Nanobody design against a Sphingomonas SnoaL-like domain-containing protein

Target, a SnoaL-like domain-containing protein from Sphingomonas: MKFERTKARPVGADDERAIIAVLLRYATGIDSRDWPLFRTCFSDDFEADYGSFGKWRGPREITDYMRQAHAHLGPTLHRLTNFTVEDDSTHVRARSYVDALLMPLATGGPIHRGIGWYDDQMVRTSEGWKIARRQFTPVRLA

Starting nanobody, numbered sequentially along the chain: EVQLVESGGGVVQPGGSLRLSCVASRITVSDYWMAWYRQTPGNQRDWLATIDAIGLIFYADSVKGRFTVSRDNAKNTVYLQMNSLRPEDTALYYCRDETDGYWGQGTLVTVSS

Computed backbone of the complex, before any changes:
Amino acid sequence: MKFERTKARPVGADDERAIIAVLLRYATGIDSRDWPLFRTCFSDDFEADYGSFGKWRGPREITDYMRQAHAHLGPTLHRLTNFTVEDDSTHVRARSYVDALLMPLATGGPIHRGIGWYDDQMVRTSEGWKIARRQFTPVRLA
Amino acid sequence: EVQLVESGGGVVQPGGSLRLSCVASRITVSDYWMAWYRQTPGNQRDWLATIDAIGLIFYADSVKGRFTVSRDNAKNTVYLQMNSLRPEDTALYYCRDETDGYWGQGTLVTVSS
Repeated sequence: MKFERTKARPVGADDERAIIAVLLRYATGIDSRDWPLFRTCFSDDFEADYGSFGKWRGPREITDYMRQAHAHLGPTLHRLTNFTVEDDSTHVRARSYVDALLMPLATGGPIHRGIGWYDDQMVRTSEGWKIARRQFTPVRLA
Repeated sequence: EVQLVESGGGVVQPGGSLRLSCVASRITVSDYWMAWYRQTPGNQRDWLATIDAIGLIFYADSVKGRFTVSRDNAKNTVYLQMNSLRPEDTALYYCRDETDGYWGQGTLVTVSS
């Protein structure tokens, strides 16, 4: 007999689709510089841990950070993949990979990449699903 | 007009270290994407490293682990710390404003025994 870790179960298909849509809205908000849209992704008590890059509380702080990070930058494409969404009987959790293309505004330089993954805790609110906690794990900045 | 002035180049032995400086005027380096490049005669300028507006740093594989970028916002200066220098690091080193595309005039680094 094997001892198993806390069992995780798939969420229902409609919830999975809605949660993935929130993660994609995050990327759309950044890439279109639509900060009102971006801000809708987070719960009021949101907490972010981006490691040495920063820690933020609430939708305002993460939005201010992302707006500043992209203020003098050319086009960006935050490409998300490898979604998983699980209910571990305590929290609804999502994981996604990010491979962000970051293009300086000046021409002739490299396209930069921010590569890593997000671990997200999701909550259902009266306004739909929201990200309540996020941890970003960087793999490569190139 | 944006002006970028590199300094700190010189002659150094293999395995040695140098720190280059890029002093900017007419822009605030902490708001901008700033980069280091180098060029050898007859070749295109090669990108080495970029520091973005929030302090994230991107490195070319050829220098990762040996070169470190930093900045001093009070002095409006970006640095390139170069360690474990090799003869193939011999080049003219440039600072660039990746927002507006302005270049400095360069500082020469020679690594020879």

All structures and all effects of sequence changes described here are computed predictions, not measurements.

Step 1. T50->Y + I54->Y, both in CDR2, is expected to reduce affinity sharply. In the starting design, T50 hydrogen-bonds to and rests against target H112, while I54 lies on the target helix at Y65, Q68 and A69. The variant has no reliable binding pose. Two large rings may crowd these sites, though their effects cannot be separated.

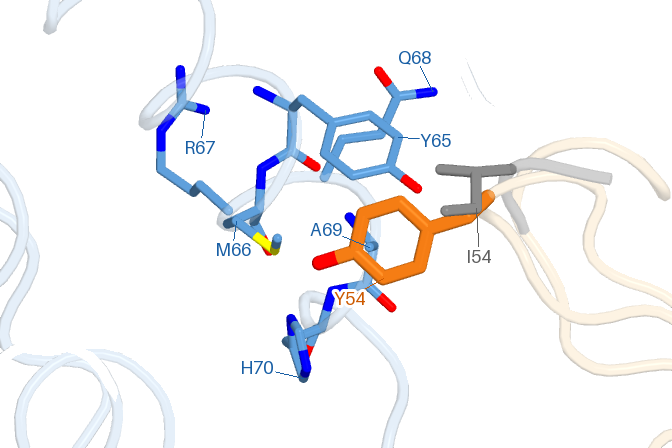
I54->Y overlaid on the earlier pose near target Y65, Q68 and A69, with the old side chain gray, the new one orange and target residues blue. Here and below, any dashes link polar atoms that lie close in one sampled model; the description keeps to bonds found in a majority of the models.

Step 2. E98->D in CDR3 is expected to reduce affinity. E98 packs against target loop residue P104 and makes backbone hydrogen bonds with L105 and A106. Aspartate keeps only the A106 bond, which suggests that glutamate's extra methylene helps it reach along this loop.

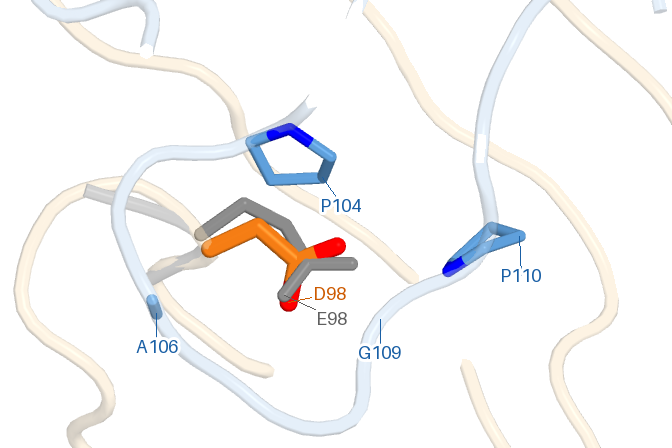
E98->D beside target P104, A106 and P110.

Step 3. With I54->K in CDR2, a large drop in affinity is expected. The isoleucine's packing on target Y65, Q68 and A69 gives way to a complex that cannot be placed with confidence. A long, charged side chain probably suits this largely nonpolar contact poorly.

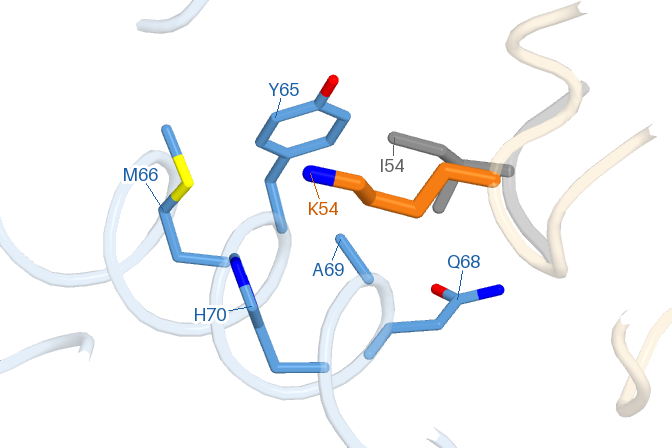
I54->K overlaid on the earlier pose near target Y65, Q68 and A69.

Step 4. D31->N + I54->F, in CDR1 and CDR2, is expected to reduce affinity greatly. D31 only grazes target H72, whereas I54 sits against the helix, and no dependable pose emerges for the variant. The bulky phenylalanine is the likelier cause, although it is not tested alone.

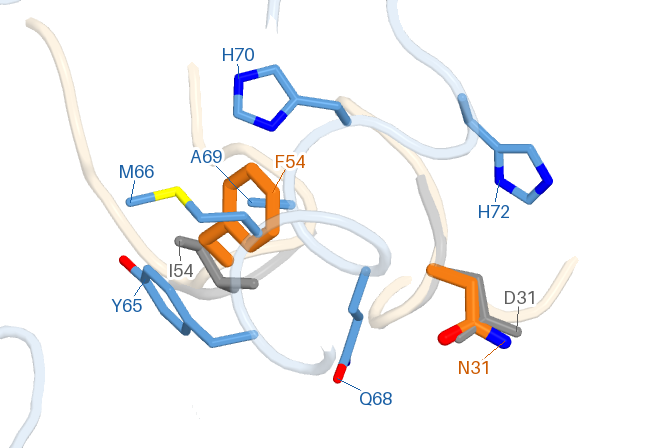
I54->F and D31->N overlaid on the earlier pose near target Y65, Q68, A69 and H72.

Step 5. L56->Y + T99->A + D100->N is expected to reduce affinity severely. L56 in CDR2 packs against target F53 and L141. In CDR3, T99 rests on target H72 and hydrogen-bonds to the backbones of H72 and A106, which D100 just brushes. The variant's pose is uncertain. Added bulk at 56 or the missing hydroxyl at 99 could each be responsible.

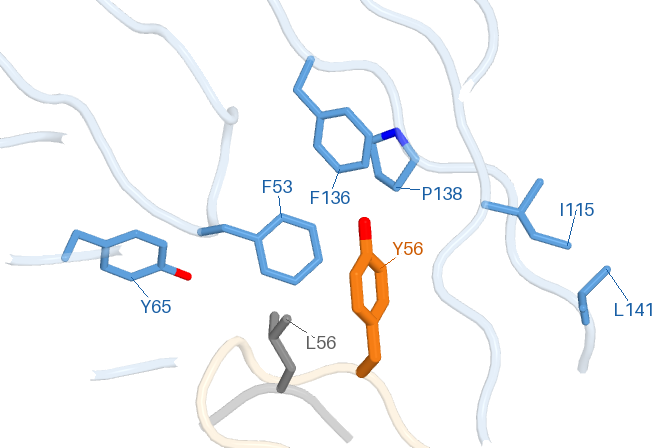
L56->Y near target F53, Y65 and L141.

Step 6. A53->I in CDR2 is expected to leave affinity about the same. Alanine hardly reaches target Q68, while isoleucine packs against Q68, A69 and A71. The added contacts bring no evident gain, and the starting design remains the current lead.

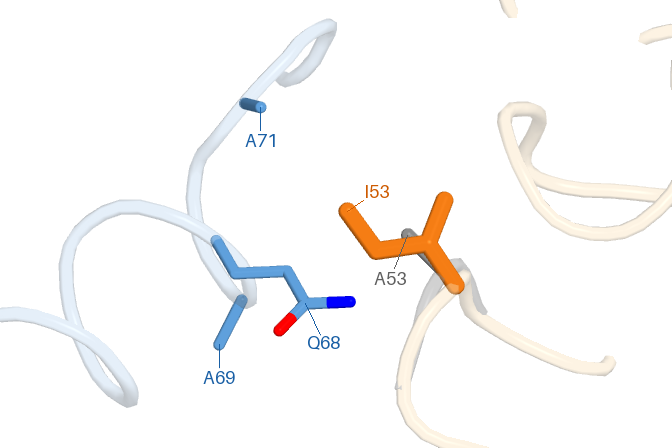
A53->I beside target Q68, A69 and A71.

Step 7. On its own, T50->H in CDR2 is expected to reduce affinity by a wide margin. Threonine both packs against and hydrogen-bonds to H112 on a target strand, but histidine yields no trustworthy pose. As with the tyrosine in step 1, a ring may be too large here, even one that can hydrogen-bond.

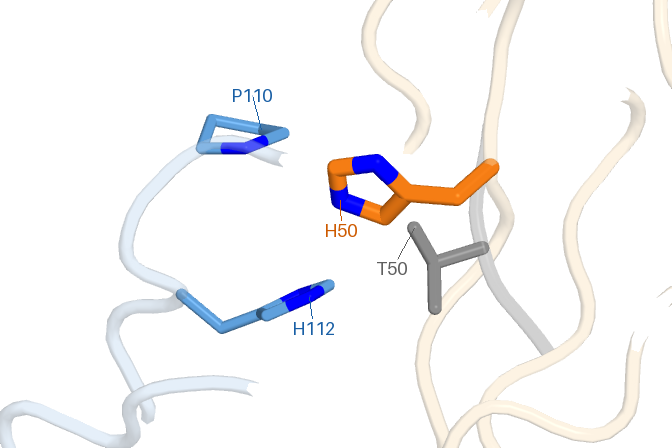
T50->H near target P110 and H112.

Step 8. A53->W + E98->Q, in CDR2 and CDR3, is expected to reduce affinity markedly. A53 lies at the edge of target Q68 and E98 runs along P104 to A106, but the variant's contacts cannot be assigned reliably. Tryptophan may exceed the room that isoleucine finds at 53, or the charge at 98 may matter.

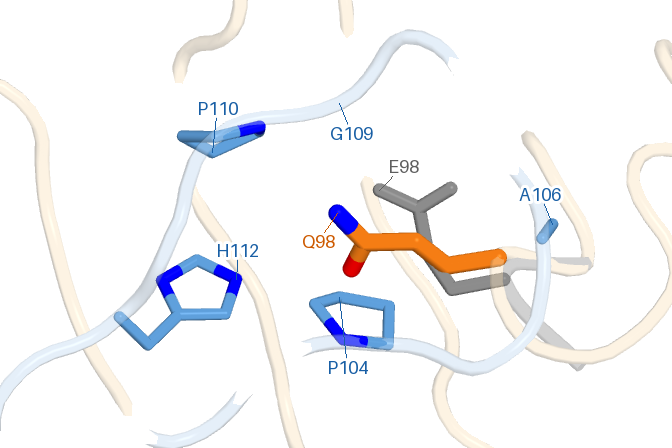
E98->Q overlaid on the earlier pose near target P104, A106 and P110.

Step 9. A steep fall in affinity is expected from I54->F + L56->I + I57->L, all in CDR2. F54 still meets the target helix, I56 still meets target F53 and L141, and L57 stays marginal to L141. Elsewhere, binder E98 loses its packing on target P104. Reshaping CDR2 may shift the whole nanobody, but these contacts hardly explain so large a change.

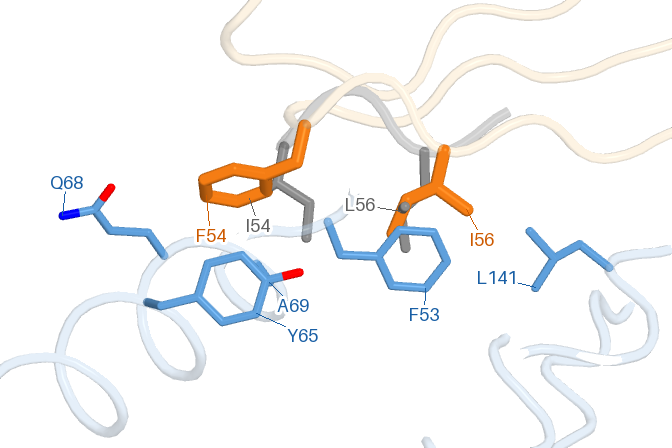
I54->F and L56->I with target F53, Y65, Q68, A69 and L141.

Step 10. I54->V in CDR2 is expected to enhance affinity. Valine covers the same target residues, Y65, Q68 and A69, with one carbon fewer. Taken with the larger side chains tried here, this suggests that a compact, branched hydrophobe sits most easily on the helix. The variant becomes the current lead.

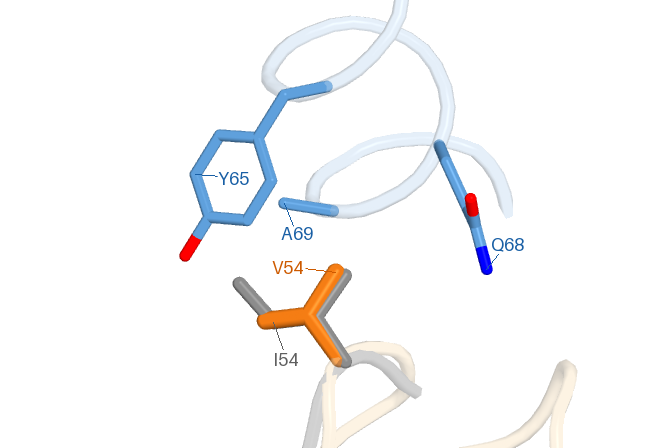
I54->V beside target Y65, Q68 and A69.

Step 11. Y32->T + L56->Y + D97->E, one replacement in each CDR, is expected to reduce affinity far below that of the current lead. Y32 packs on target H72, L56 on F53 and L141, and D97 only skims A106. The variant has no well-defined pose. L56->Y recurs from step 5, but removing the ring at 32 could matter as much.

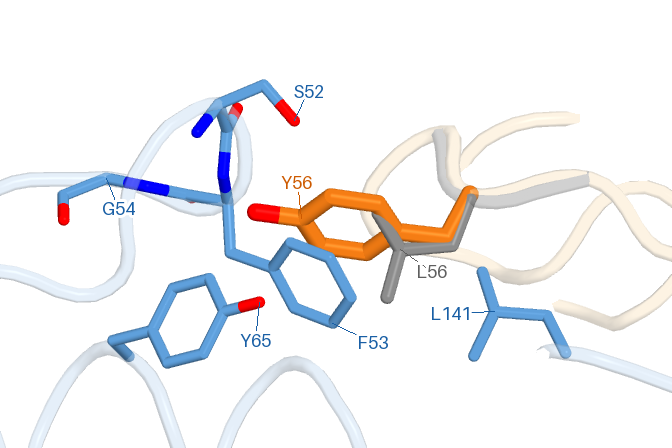
L56->Y overlaid on the earlier pose near target F53, Y65 and L141.

Step 12. For D31->S + F58->M + R96->S, a large reduction in affinity is expected. D31 in CDR1 is peripheral, but F58 in CDR2 spans target L102, H112, L141 and A142, and R96 in CDR3 hydrogen-bonds to the target's T107 backbone. No convincing pose results. Methionine lacks the flat ring and serine lacks arginine's reach, so either may contribute.

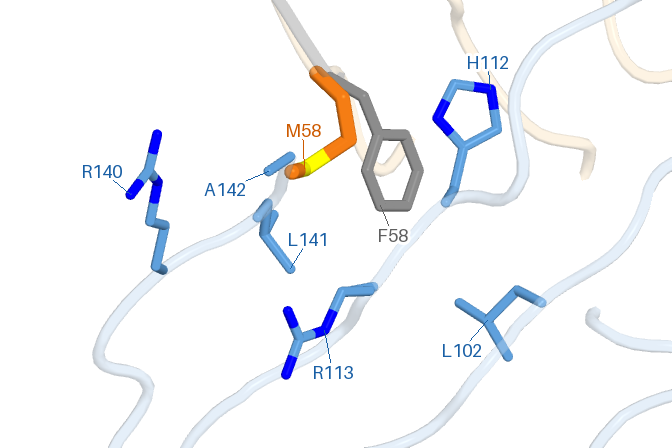
F58->M overlaid on the earlier pose near target L102, H112, L141 and A142.

Step 13. D31->H + D52->N, in CDR1 and CDR2, is expected to enhance affinity. Position 31 goes from grazing target Q68 and H72 to grazing only H72, and 52 has no steady target contact in either form. Nearby, the backbone of binder A53 gains a hydrogen bond to target Q68. Removing two negative charges may help the loops settle, though neither replacement can be credited alone. Both enter the current lead.

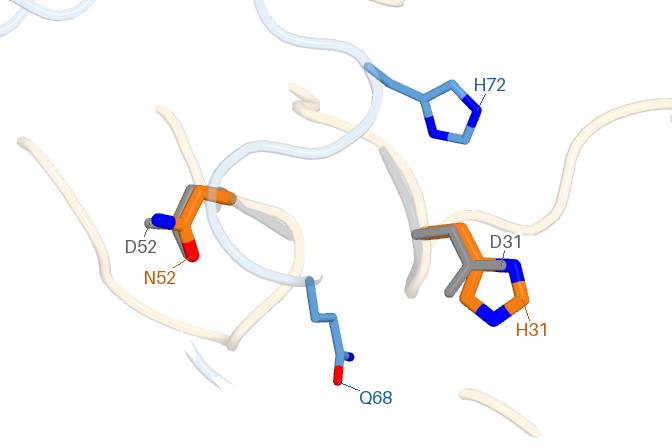
D31->H and D52->N with target Q68 and H72.

Step 14. E98->D in CDR3, now made on the new lead, is expected to reduce affinity. As in step 2, the packing on target P104 and the L105 backbone bond disappear, while the A106 bond stays. Binder A53 also loses its bond to target Q68, and binder T99 its packing on L105, so the shortening seems to be felt beyond its own site.

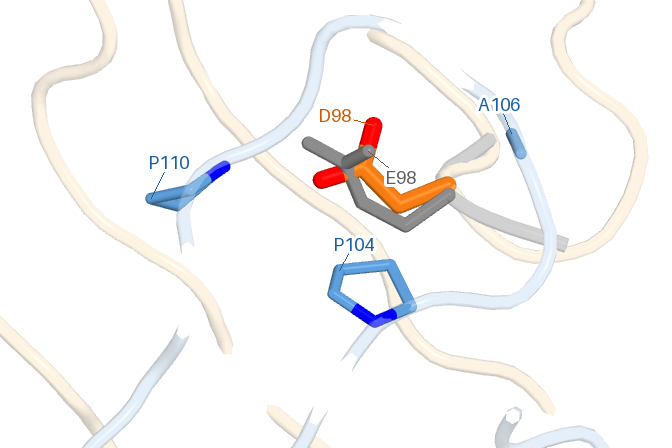
E98->D near target P104, A106 and P110.

Step 15. W33->S in CDR1 is expected to reduce affinity drastically. The tryptophan bridges target L73, L102 and H112, and with serine the model finds no credible pose. A small polar side chain presumably leaves this hydrophobic patch uncovered.

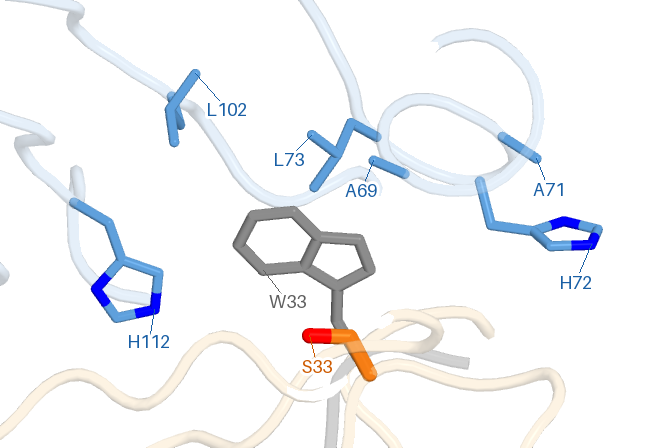
W33->S near target L73, L102 and H112.

Step 16. E98->D + T99->S + D100->G, all in CDR3, is expected to enhance affinity. D98 again keeps only its backbone bond with target A106. S99 retains the packing and hydrogen bond at target H72 but gives up T99's contacts with L105 and A106, and G100, like D100, just brushes A106. Binder W33 loses target L102, and binder A53 loses its Q68 bond. The contacts do not explain the gain. Since E98->D alone is unfavorable, its smaller neighbors may let the loop relax around it. All three join the current lead.

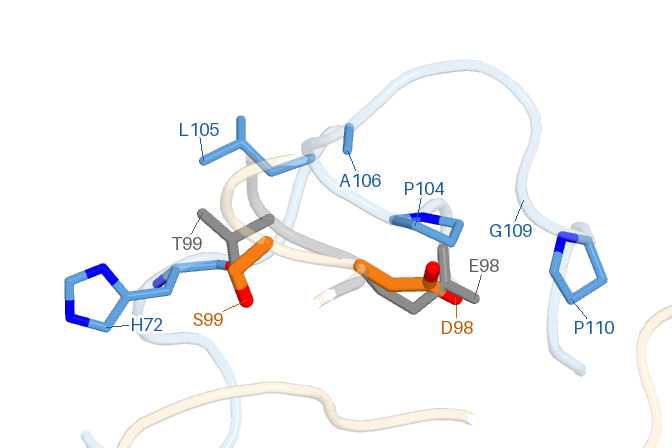
E98->D and T99->S with target H72, P104, L105 and A106.

Step 17. A53->S + S99->T, in CDR2 and CDR3, is expected to reduce affinity. S53 turns a slight touch on target Q68 into hydrogen bonds, T99 meets target H72 as serine does, and binder W33 regains target L102. These added contacts do not account for the loss, and neither replacement is isolated.

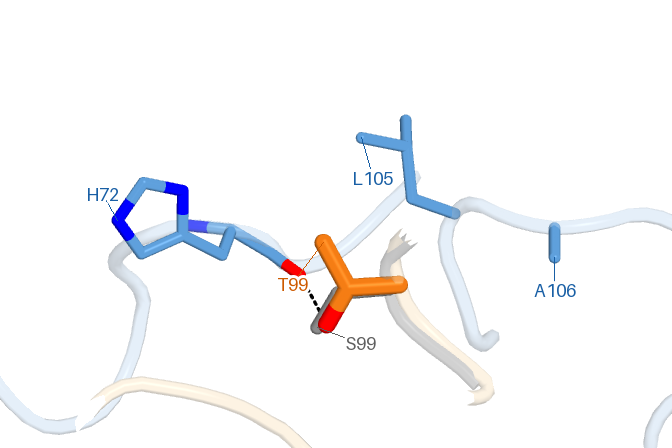
S99->T near target H72, L105 and A106.

Step 18. I57->R in CDR2 is expected to have little effect on affinity. Both side chains only skirt target L141, which probably explains why a charge is tolerated here. The current lead stays as it is.

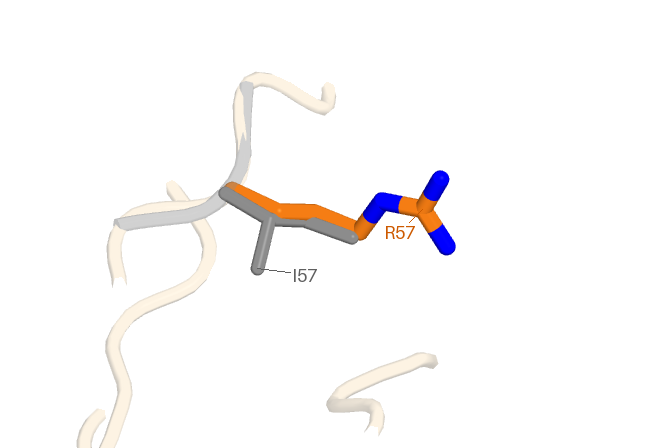
I57->R, with no target residue close enough to be drawn.

The best design is the lead from step 16, carrying D31->H + D52->N + I54->V + E98->D + T99->S + D100->G. Its modelled interface is confident, and its predicted affinity is much higher than that of the starting design.

Final nanobody: EVQLVESGGGVVQPGGSLRLSCVASRITVSHYWMAWYRQTPGNQRDWLATINAVGLIFYADSVKGRFTVSRDNAKNTVYLQMNSLRPEDTALYYCRDDSGGYWGQGTLVTVSS

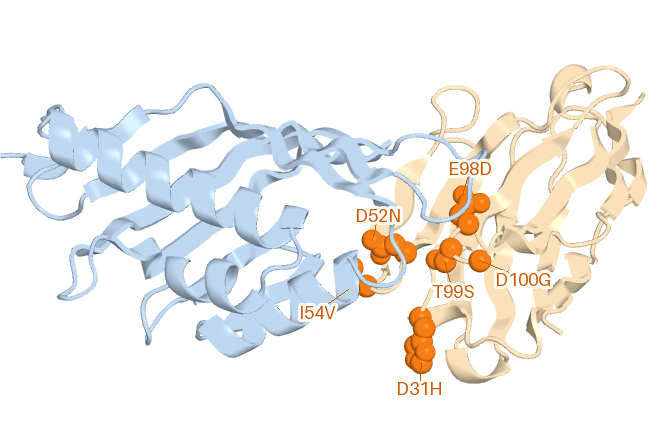
The whole final complex, with the target pale blue, the binder pale orange and side chains that differ from the start as orange spheres.

Against this target, the predictions favor a broad hydrophobic core, with binder W33 on target L73 and H112, F58 on L102, H112, L141 and A142, and L56 on F53 and L141. Target H112 is best met by a small hydrogen-bonding threonine at 50, and the helix at Y65, Q68 and A69 by a compact valine at 54. Binder Y32 and S99 engage target H72, while R96 and D98 hydrogen-bond to the backbone at T107 and A106. In the framework, which is never varied, W47 packs on target P110, H112 and A142, and D61 forms a salt bridge with target R140 despite the like charge of binder K64 nearby.

The predictions also favor H31 with N52, and D98 only in the company of S99 and G100. They disfavor serine at 33, histidine at 50 and lysine at 54, as well as every combination tried with an aromatic ring at 50, 53, 54 or 56. Positions 53 and 57 tolerate some change, but extra contacts alone are no sign of higher predicted affinity.